Design review: a minibinder against a coral EGF-like domain-containing protein

Phenylalanine is the signature residue of this site, recurring along a target helix and the strand beside it, with a more polar helix nearby. The target is an EGF-like domain-containing protein from Scleractinia, the stony corals, and the sequence may be a single domain of it. The structures here are modeled, so every effect on binding is a prediction, not a measurement.

Target sequence: MTFKLYCTIFASIFFFQFKEAIFTDYKSSVDVSNGILSFANLFSFPNYLLNATPFESLFVYGEQDCLQACTENPRCRSLNFKGSKVRGKFLCNLLDTDKFKSLKLFGATLDFHHFSVTAPCELNPCENGGTCHPVEIVYDFKCACPPGFFGKQCEKSAKSCAELLEAGFTDNGVYKVFFNNSQVFDVYCDQSSRGGGWTMVFKVVSGVSANGKSSSQLWSSPETINENRSEALNIDSSFREHYKNRFVPNWHLAKPKEVQIALYRRNGSETLYIVFDSTSSDNKNWFSKSRIVHSPWRDLESEHQNYFSIEGCCSGRDFYISRNHGSCHDAGWLAITVSACGWEKRLPPFTVLYSNRTTYTSWNQFGNVGVADLFVVYIR

Starting binder, 63 residues: MEVEVLSKKFTKDERRVTLKYNGNTYYFSFKQDKGEITINAVFKLGKKEDVEKALEAFLKIIK

Computed backbone of the complex, before any changes:
Amino acid sequence: MTFKLYCTIFASIFFFQFKEAIFTDYKSSVDVSNGILSFANLFSFPNYLLNATPFESLFVYGEQDCLQACTENPRCRSLNFKGSKVRGKFLCNLLDTDKFKSLKLFGATLDFHHFSVTAPCELNPCENGGTCHPVEIVYDFKCACPPGFFGKQCEKSAKSCAELLEAGFTDNGVYKVFFNNSQVFDVYCDQSSRGGGWTMVFKVVSGVSANGKSSSQLWSSPETINENRSEALNIDSSFREHYKNRFVPNWHLAKPKEVQIALYRRNGSETLYIVFDSTSSDNKNWFSKSRIVHSPWRDLESEHQNYFSIEGCCSGRDFYISRNHGSCHDAGWLAITVSACGWEKRLPPFTVLYSNRTTYTSWNQFGNVGVADLFVVYIR
Amino acid sequence: MEVEVLSKKFTKDERRVTLKYNGNTYYFSFKQDKGEITINAVFKLGKKEDVEKALEAFLKIIK
């Protein structure tokens, strides 16, 4: 039987087996009728070398001979082919690793041509628990990343709700973020208000005592509050304890550009918000008149403030924005109360009060005084 | 046909063809040794249809 006649007889059998095999495996040798089918999907990297120790070195008459030697050897995952001859032949180095496993060894090298088997998902390219899917058309992979991770290989983590929003996580809720490039913890994200990207760092539940400590004492403490309690990571009013996470005492690591105070009713609806420019701030000086970006009150610029500070006055009126102070004829915009005056004593201590007007109000004018259920501080 | 034959080398026992099709290079060989057939193929995987066309062209060339 002539070789030409042999090719003619078995061409259709080989065509079918070849087609099936090459889309099941990236490198294989399979038995077919009266023969062996060997194939490899190798990517070419001209003028590159993978500087790993070869398991076999050959001298061959051409590049295709090196490719065929690798394809037929089940141990071979890549090769380096030297483009210039040595004594009439070309050096062919067969490797049992590839550029994807040994990337630090892969580099530009004139006169060497590297070929690697690509089995994108076989190499476990997705990090941090990501799921690898092959992309048939481009011979590449795609990672489906767990919450809090993103990037081509899930190699990126978010340090804030803003970074999560940028990565396409647009729902309000609980997410994992990294602290100090090593520690993972849960935060609540507001991804919808004022362009989203708001990380909750502090929540005061109105009228709730924390062992007699004021809200400014809670804020200033080096300790966190309910940081690991899933019940605290929301803006509903079901969990009646305060919240503070590690970003507050570690403000220099958070480096927020903006701070938002948002007040909420018991039903979770927002009553008002205030935004501050916190660029180059510490965890106290962000709360100042000069840093206001947005305020619900139109008169803060034109009116005098007797107090504008987290510590407030009187060992207890905290996050206090006061117009007048003294003799229980007090007036202002925002207060977390003590039980000093009648306008405070009508409600439990540590109640969150605000002017429900666009201007300051006398705290004795109860129709002008809003009572919030939650006082929440976000960073972005 | 858009298949470009870059090289072919036919010997007594081997038919070797390098093809270019739709921007991709395909290295095919068909060899026989003592009645045993070995088909070898090296390529960059692109569209499935393009690989099938290149393979079909190879098998026609070596007939």
């Amino acid at each position: 039987m002539t070789f030409k006649l042999y090719c003619t007889i078995f061409a259709s059998i080989f065509f079918f087996q070849f087609k099936e095999a090459i889309f099941t495996d990236y490198k294989s040798s399979v038995d077919v009728s009266n023969g062996i089918l060997s194939f490899a999907n190798l990517f070419s990297f001209p003028n590159y070398l993978l500087n790993a120790t070869p398991f076999e070195s050959l001298f061959v008459y051409g590049e295709q001979d090196c490719l065929q030697a690798c394809t037929e050897n089940p141990r071979c995952r890549s090769l380096n082919f030297k483009g210039s001859k040595v004594r009439g032949k070309f050096l062919c180095n067969l490797l049992d690793t590839d550029k994807f496993k040994s990337l630090k060894l892969f580099g530009a090298t004139l006169d060497f041509h590297h070929f690697s088997v690509t089995a994108p998902c076989e190499l476990n390219p997705c990090e941090n628990g990501g799921t690898c899917h092959p992309v048939e058309i481009v011979y590449d992979f795609k990672c489906a990343c767990p919450p809090g991770f993103f990037g081509k290989q899930c190699e990126k983590s978010a340090k804030s709700c803003a970074e999560l929003l940028e990565a396409g996580f647009t729902d309000n809720g609980v997410y994992k973020v990294f602290f100090n490039n090593s520690q993972v913890f849960d935060v609540y994200c507001d991804q919808s208000s004022r362009g989203g990207g708001w990380t909750m760092v502090f929540k005061v539940v109105s009228g709730v005592s924390a062992n007699g400590k004021s809200s400014s004492q809670l804020w200033s403490s080096p300790e966190t509050i309910n940081e690991n309690r899933s019940e605290a990571l929301n803006i509903d009013s079901s969990f009646r304890e305060h919240y503070k996470n590690r970003f507050v005492p570690n403000w220099h690591l958070a480096k927020p550009k903006e701070v938002q105070i948002a007040l909420y009713r018991r039903n979770g609806s927002e009553t008002l918000y205030i935004v501050f420019d916190s660029t180059s701030s510490d965890n106290k000086n962000w709360f100042s008149k000069s840093r206001i970006v947005h305020s619900p009150w139109r008169d803060l610029e034109s009116e005098h403030q007797n107090y504008f500070s987290i510590e407030g006055c009187c060992s207890g009126r905290d996050f206090y924005i006061s117009r007048n102070h003294g003799s229980c004829h007090d007036a202002g915009w925002l207060a977390i109360t003590v039980s000093a005056c009648g306008w405070e004593k009508r409600l439990p201590p540590f109640t969150v009060l605000y002017s429900n007007r666009t201007t300051y109000t006398s705290w004795n004018q109860f129709g002008n005084v809003g009572v919030a259920d939650l006082f929440v501080v976000y960073i972005r | 046909m858009e298949v470009e034959v870059l090289s072919k080398k036919f010997t007594k026992d081997e038919r070797r063809v390098t093809l270019k099709y739709n921007g991709n290079t395909y290295y095919f060989s068909f060899k026989q040794d003592k009645g045993e057939i070995t088909i070898n193929a090296v390529f960059k995987l692109g569209k499935k249809e393009d690989v099938e066309k290149a393979l079909e062209a190879f098998l026609k060339i070596i007939k």

The binder's fourth strand pairs with target residues I36 to L42 through backbone hydrogen bonds. Its helix lies against target F15 and F18, while its second and third strands reach target Q64, D65, Q68 and E72. All substitutions are in the binder, and the starting sequence is the first lead.

Introduced into the starting design, D13N+V42I+K44F produces a large gain in predicted binding. In the loop after strand 4, K44 touches only target F43, whereas F44 lies against target L42, S44 and F115. On strand 4, I42 keeps valine's contacts with target L42 and L67 and adds Q68. Loop position 13 only grazes target F3 before and after. Fuller burial of nonpolar surface is the likely reason, though no substitution is tested alone. All three carry forward.

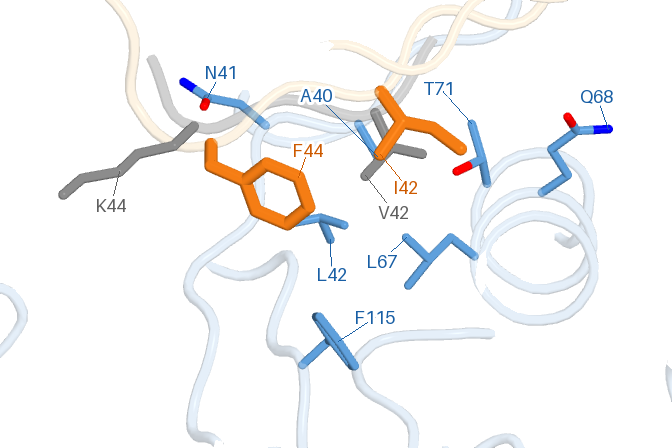
V42I+K44F near target L42, L67, Q68 and F115, with old side chains gray, new ones orange and target residues blue. The close-ups each come from a single predicted structure, whose polar contacts are dashed; a bond that most other predictions lack is treated as absent in the text.

For E14P+L55Q+I62V, the predicted binding call is greatly weakened relative to the current lead. The model cannot place this binder reliably, so only the old contacts offer clues. In the binder helix, L55 rests on target F15 and F18, an aromatic surface ill suited to glutamine, and I62 meets target C7. E14 has little contact, but proline could disrupt strand 2. The lead stands.

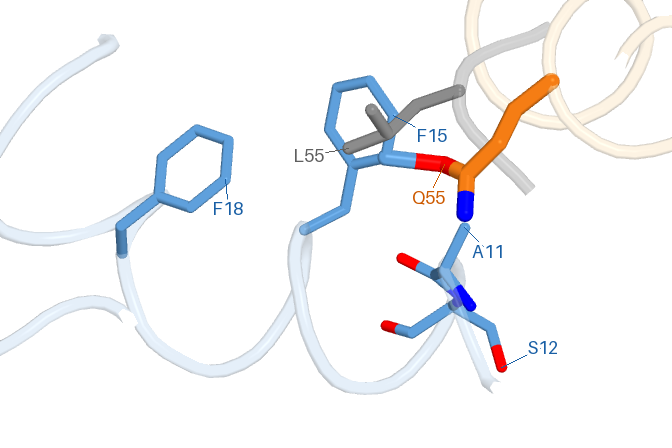
L55Q beside target A11, S12, F15 and F18.

Next is F30H+A41P+F43A, whose predicted binding is far weaker than the current lead's. Again no dependable complex emerges. In the lead, F30 on strand 3 nestles among target F3, Y6, C7 and F14, where histidine would be more polar. A41 hydrogen-bonds to the backbone of target S38 and A40, and proline lacks the amide hydrogen for such pairing. Alanine at 43 removes a ring that contacts target F39 and N41. Any of these could explain the loss, and none is kept.

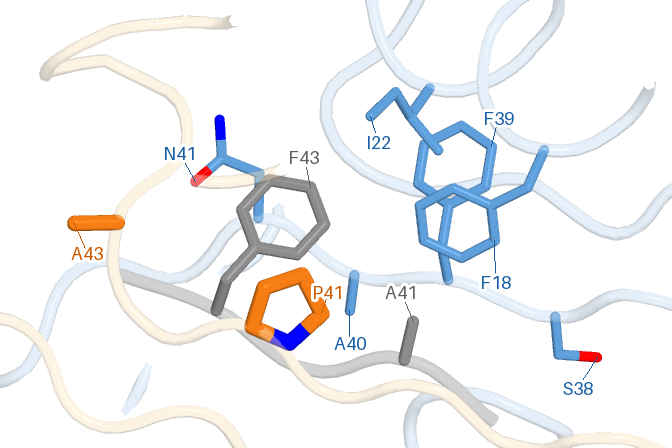
F43A+A41P laid onto the earlier design's pose, with target F18, S38, F39, A40 and N41.

The E36Q+A41I+L45V substitutions boost predicted affinity. On strand 4, the side chain of A41 reaches only target F18, while I41 also meets L37 and F39 and preserves the backbone pairing, suggesting it fills spare hydrophobic space. Q36 settles against target I36, which glutamate only brushed. In the loop, V45 retains leucine's backbone bond to target N41 and its contact with target F43. This design becomes the current lead.

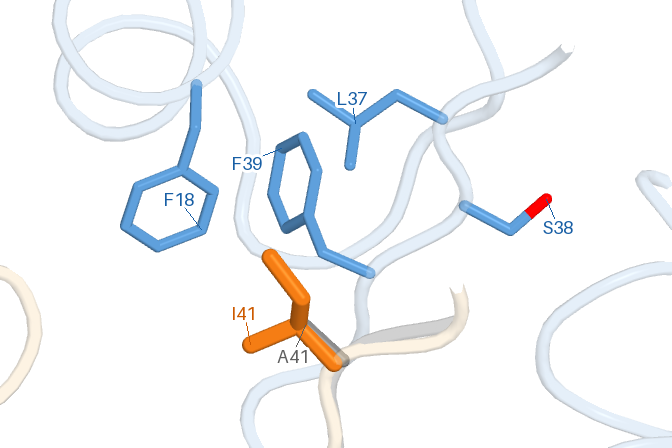
A41I among target F18, L37, S38 and F39.

The F30Y+I39Q+E56Q variant is built from that lead and is predicted to be much the weaker binder. F30 gives up its aromatic nest, with Y30 only skimming target F3 and C7. On strand 4, I39 contacts target F14 and L37 and pairs with I36 and S38, all of which Q39 loses. In the helix, Q56 loosens its hold on target F15. The whole binder shifts, plausibly because polar groups are costly to bury in this greasy groove. The design is dropped.

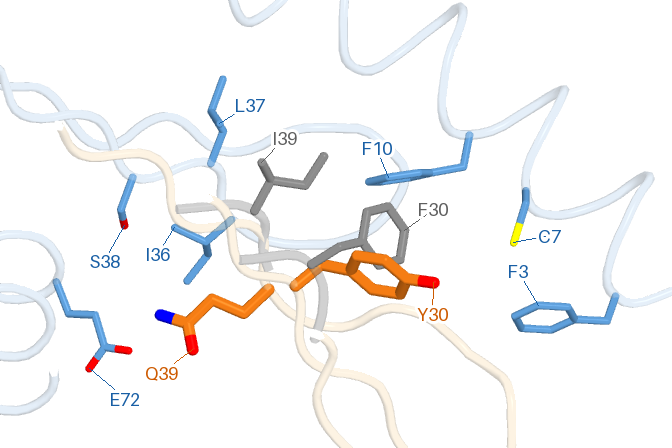
F30Y+I39Q with target F3, C7, F10, I36, L37 and S38.

With E14T+R15E, predicted binding deteriorates relative to the current lead. Both sit on strand 2. T14 loses glutamate's faint contacts with target F3 and Q68, while E15 touches F3 as arginine did. Elsewhere, binder F30 parts from target Y6 and binder I62 from C7, though binder R16 gains a hydrogen bond to Q68. These contacts offer no clear cause, and the lead is retained.

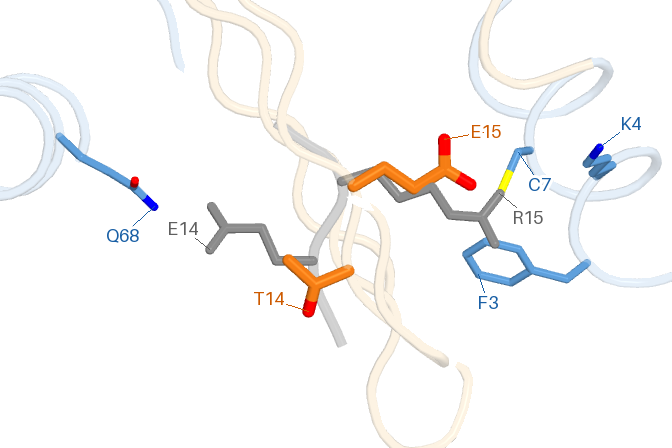
R15E+E14T near target F3, K4, C7 and Q68.

Introduced into the current lead, I41L+V51L produces a gain in predicted binding. L41 keeps the backbone pairing and target L37, trading F18 and F39 for F14. In the helix, V51 touches target F18 and I22, but L51 has no lasting contact. Binder T18 and S29 gain hydrogen bonds to target Q64 and Q68, so the pair may seat the sheet better against the polar helix. Both substitutions carry forward.

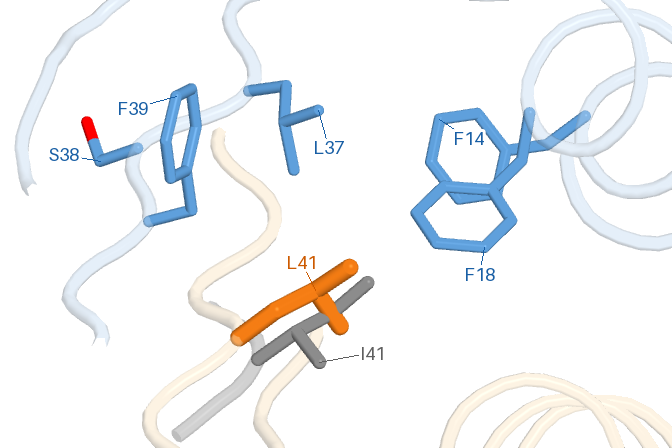
I41L among target F14, F18, L37, S38 and F39.

For I39A+L41M, the predicted call is weakened binding relative to the new lead. Both positions keep their backbone bonds, but A39 exchanges isoleucine's contacts with target F10 and L37 for F14, and M41 exchanges L37 for F39. Neither now covers target L37, and binder T18 loses its bond to Q64. Strand pairing probably needs well-fitted side chains behind it. The lead stays.

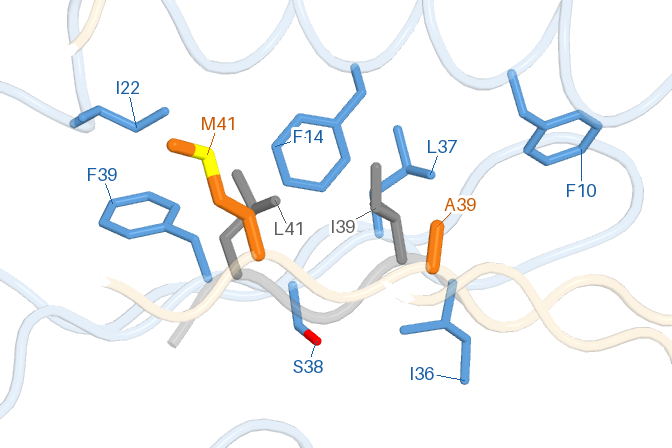
L41M+I39A with target F10, F14, I36, L37, S38 and F39.

The next design is F28L+L41I, and its modeled binding is far weaker than the current lead's. I41 keeps target L37 and swings from F14 back to F18. On strand 3, position 28 only grazes target Q64 with either residue. The contacts hardly explain so large a fall. Since I41 served in an earlier lead, suspicion falls on F28L, perhaps through the binder's own core. Neither is adopted.

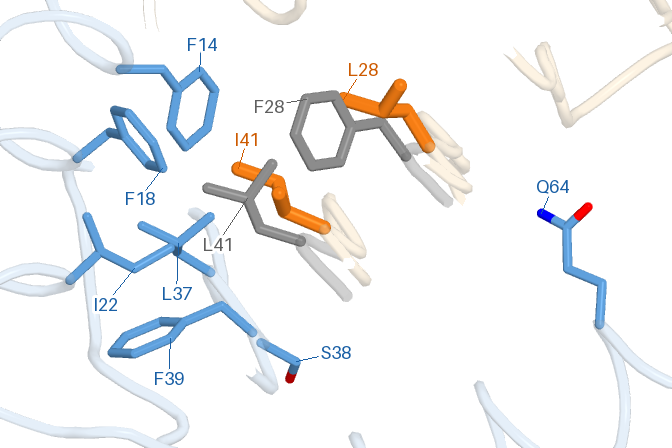
L41I+F28L with target F14, F18, L37, F39 and Q64.

The E14K+V17I substitutions severely compromise predicted affinity. Both lie on strand 2, where K14 still brushes target F3 but no longer Q68, and position 17 makes no persistent contact either way. The losses appear elsewhere: binder K31's salt bridge to target E72, T18's bond to Q64 and F30's contact with F10. The effect seems indirect and its cause is unclear. The lead is unchanged.

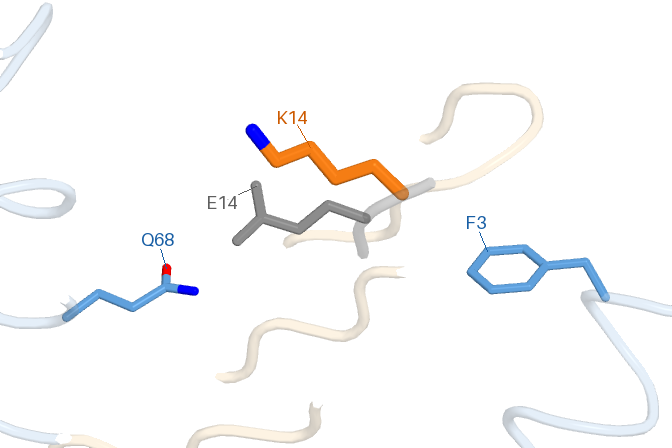
E14K near target F3 and Q68.

Built from the current lead, I37A+L41Y is predicted to be by far the weaker binder. On strand 4, A37 keeps target Y6 but loses isoleucine's contact with F3 and its backbone bond to I36. Y41 leaves target F14 and L37 for S38, Q64 and Q68, and its backbone pairing disappears too. Tyrosine may be too bulky and polar for the space leucine fills, although the trimmed anchor at 37 could share the blame. The design is set aside.

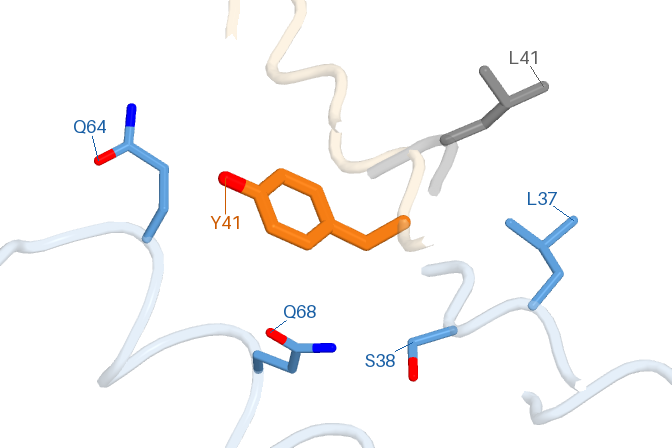
L41Y with target L37, S38, Q64 and Q68, the old binder laid onto the new pose.

With K31V+F44S+E52V, predicted binding deteriorates sharply against the current lead. F44 spans target L42, F43, S44 and F115, whereas serine only skims N41 and L42. V31 on strand 3 cannot replace lysine's salt bridge to target E72, and V52 in the helix loses glutamate's contact with target K19. The result fits a need for a large hydrophobe at 44, without isolating it. None carries forward.

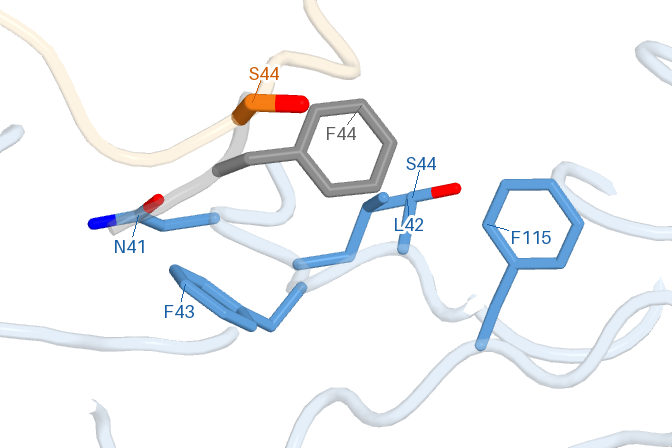
F44S beside target N41, L42, F43, S44 and F115.

Introduced into the current lead, F28I+K31E produces a large loss in predicted binding. Binder E31 puts a negative charge near target E72, probably turning lysine's attraction into repulsion. I28 only brushes target Q64, as phenylalanine did, but may disturb the fold. A new salt bridge from binder K48 to target E20 does not rescue the design, and the lead holds.

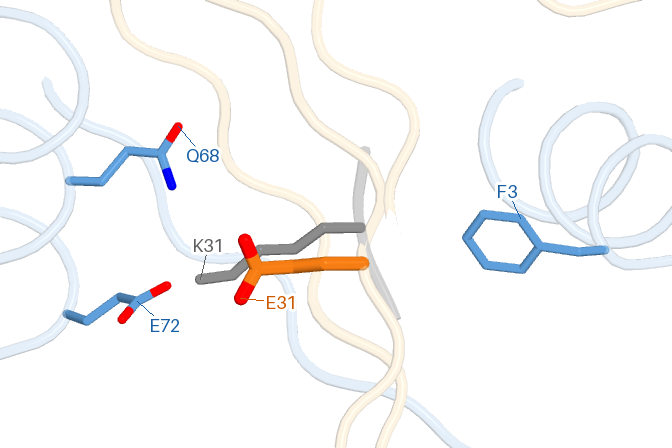
K31E near target F3, Q68 and E72.

The best design overall is therefore the lead established by I41L+V51L, carrying D13N+E36Q+A41L+V42I+K44F+L45V+V51L relative to the start. Its modeled interface is confident, and its predicted binding is far better than the starting design's.

Final binder: MEVEVLSKKFTKNERRVTLKYNGNTYYFSFKQDKGQITINLIFFVGKKEDLEKALEAFLKIIK

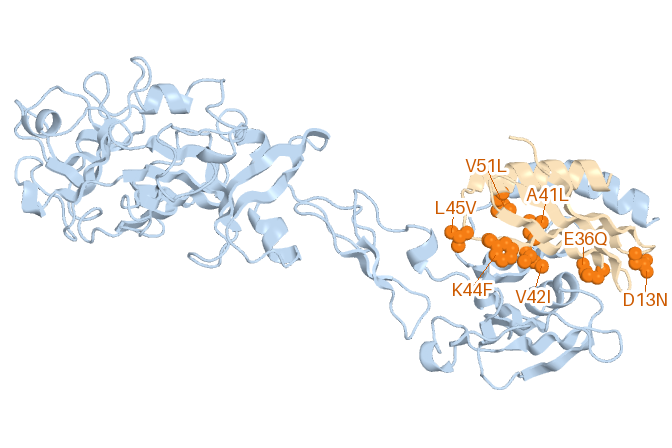
The final complex, with the target pale blue, the binder pale orange and side chains that differ from the start as orange spheres.

The predictions favor a binder strand paired with target I36 to L42 and backed by hydrophobic side chains: isoleucine at 37, 39 and 42, and leucine at 41. They favor phenylalanine at binder 30 against the target's aromatic helix and at 44 against target L42 and F115, with leucine retained at binder 55 and 59. Along the polar helix, the favored arrangement pairs binder K31 with target E72, R16 with D65, and T18 and S29 with Q64 and Q68. They disfavor proline in the strands, polar or undersized residues at the hydrophobic anchors, tyrosine at 41 and an acid at 31. Binder E14 and F28 also look worth keeping despite their scant contact, since every design that replaces either fares worse. All substitutions come in groups, so each preference remains an inference.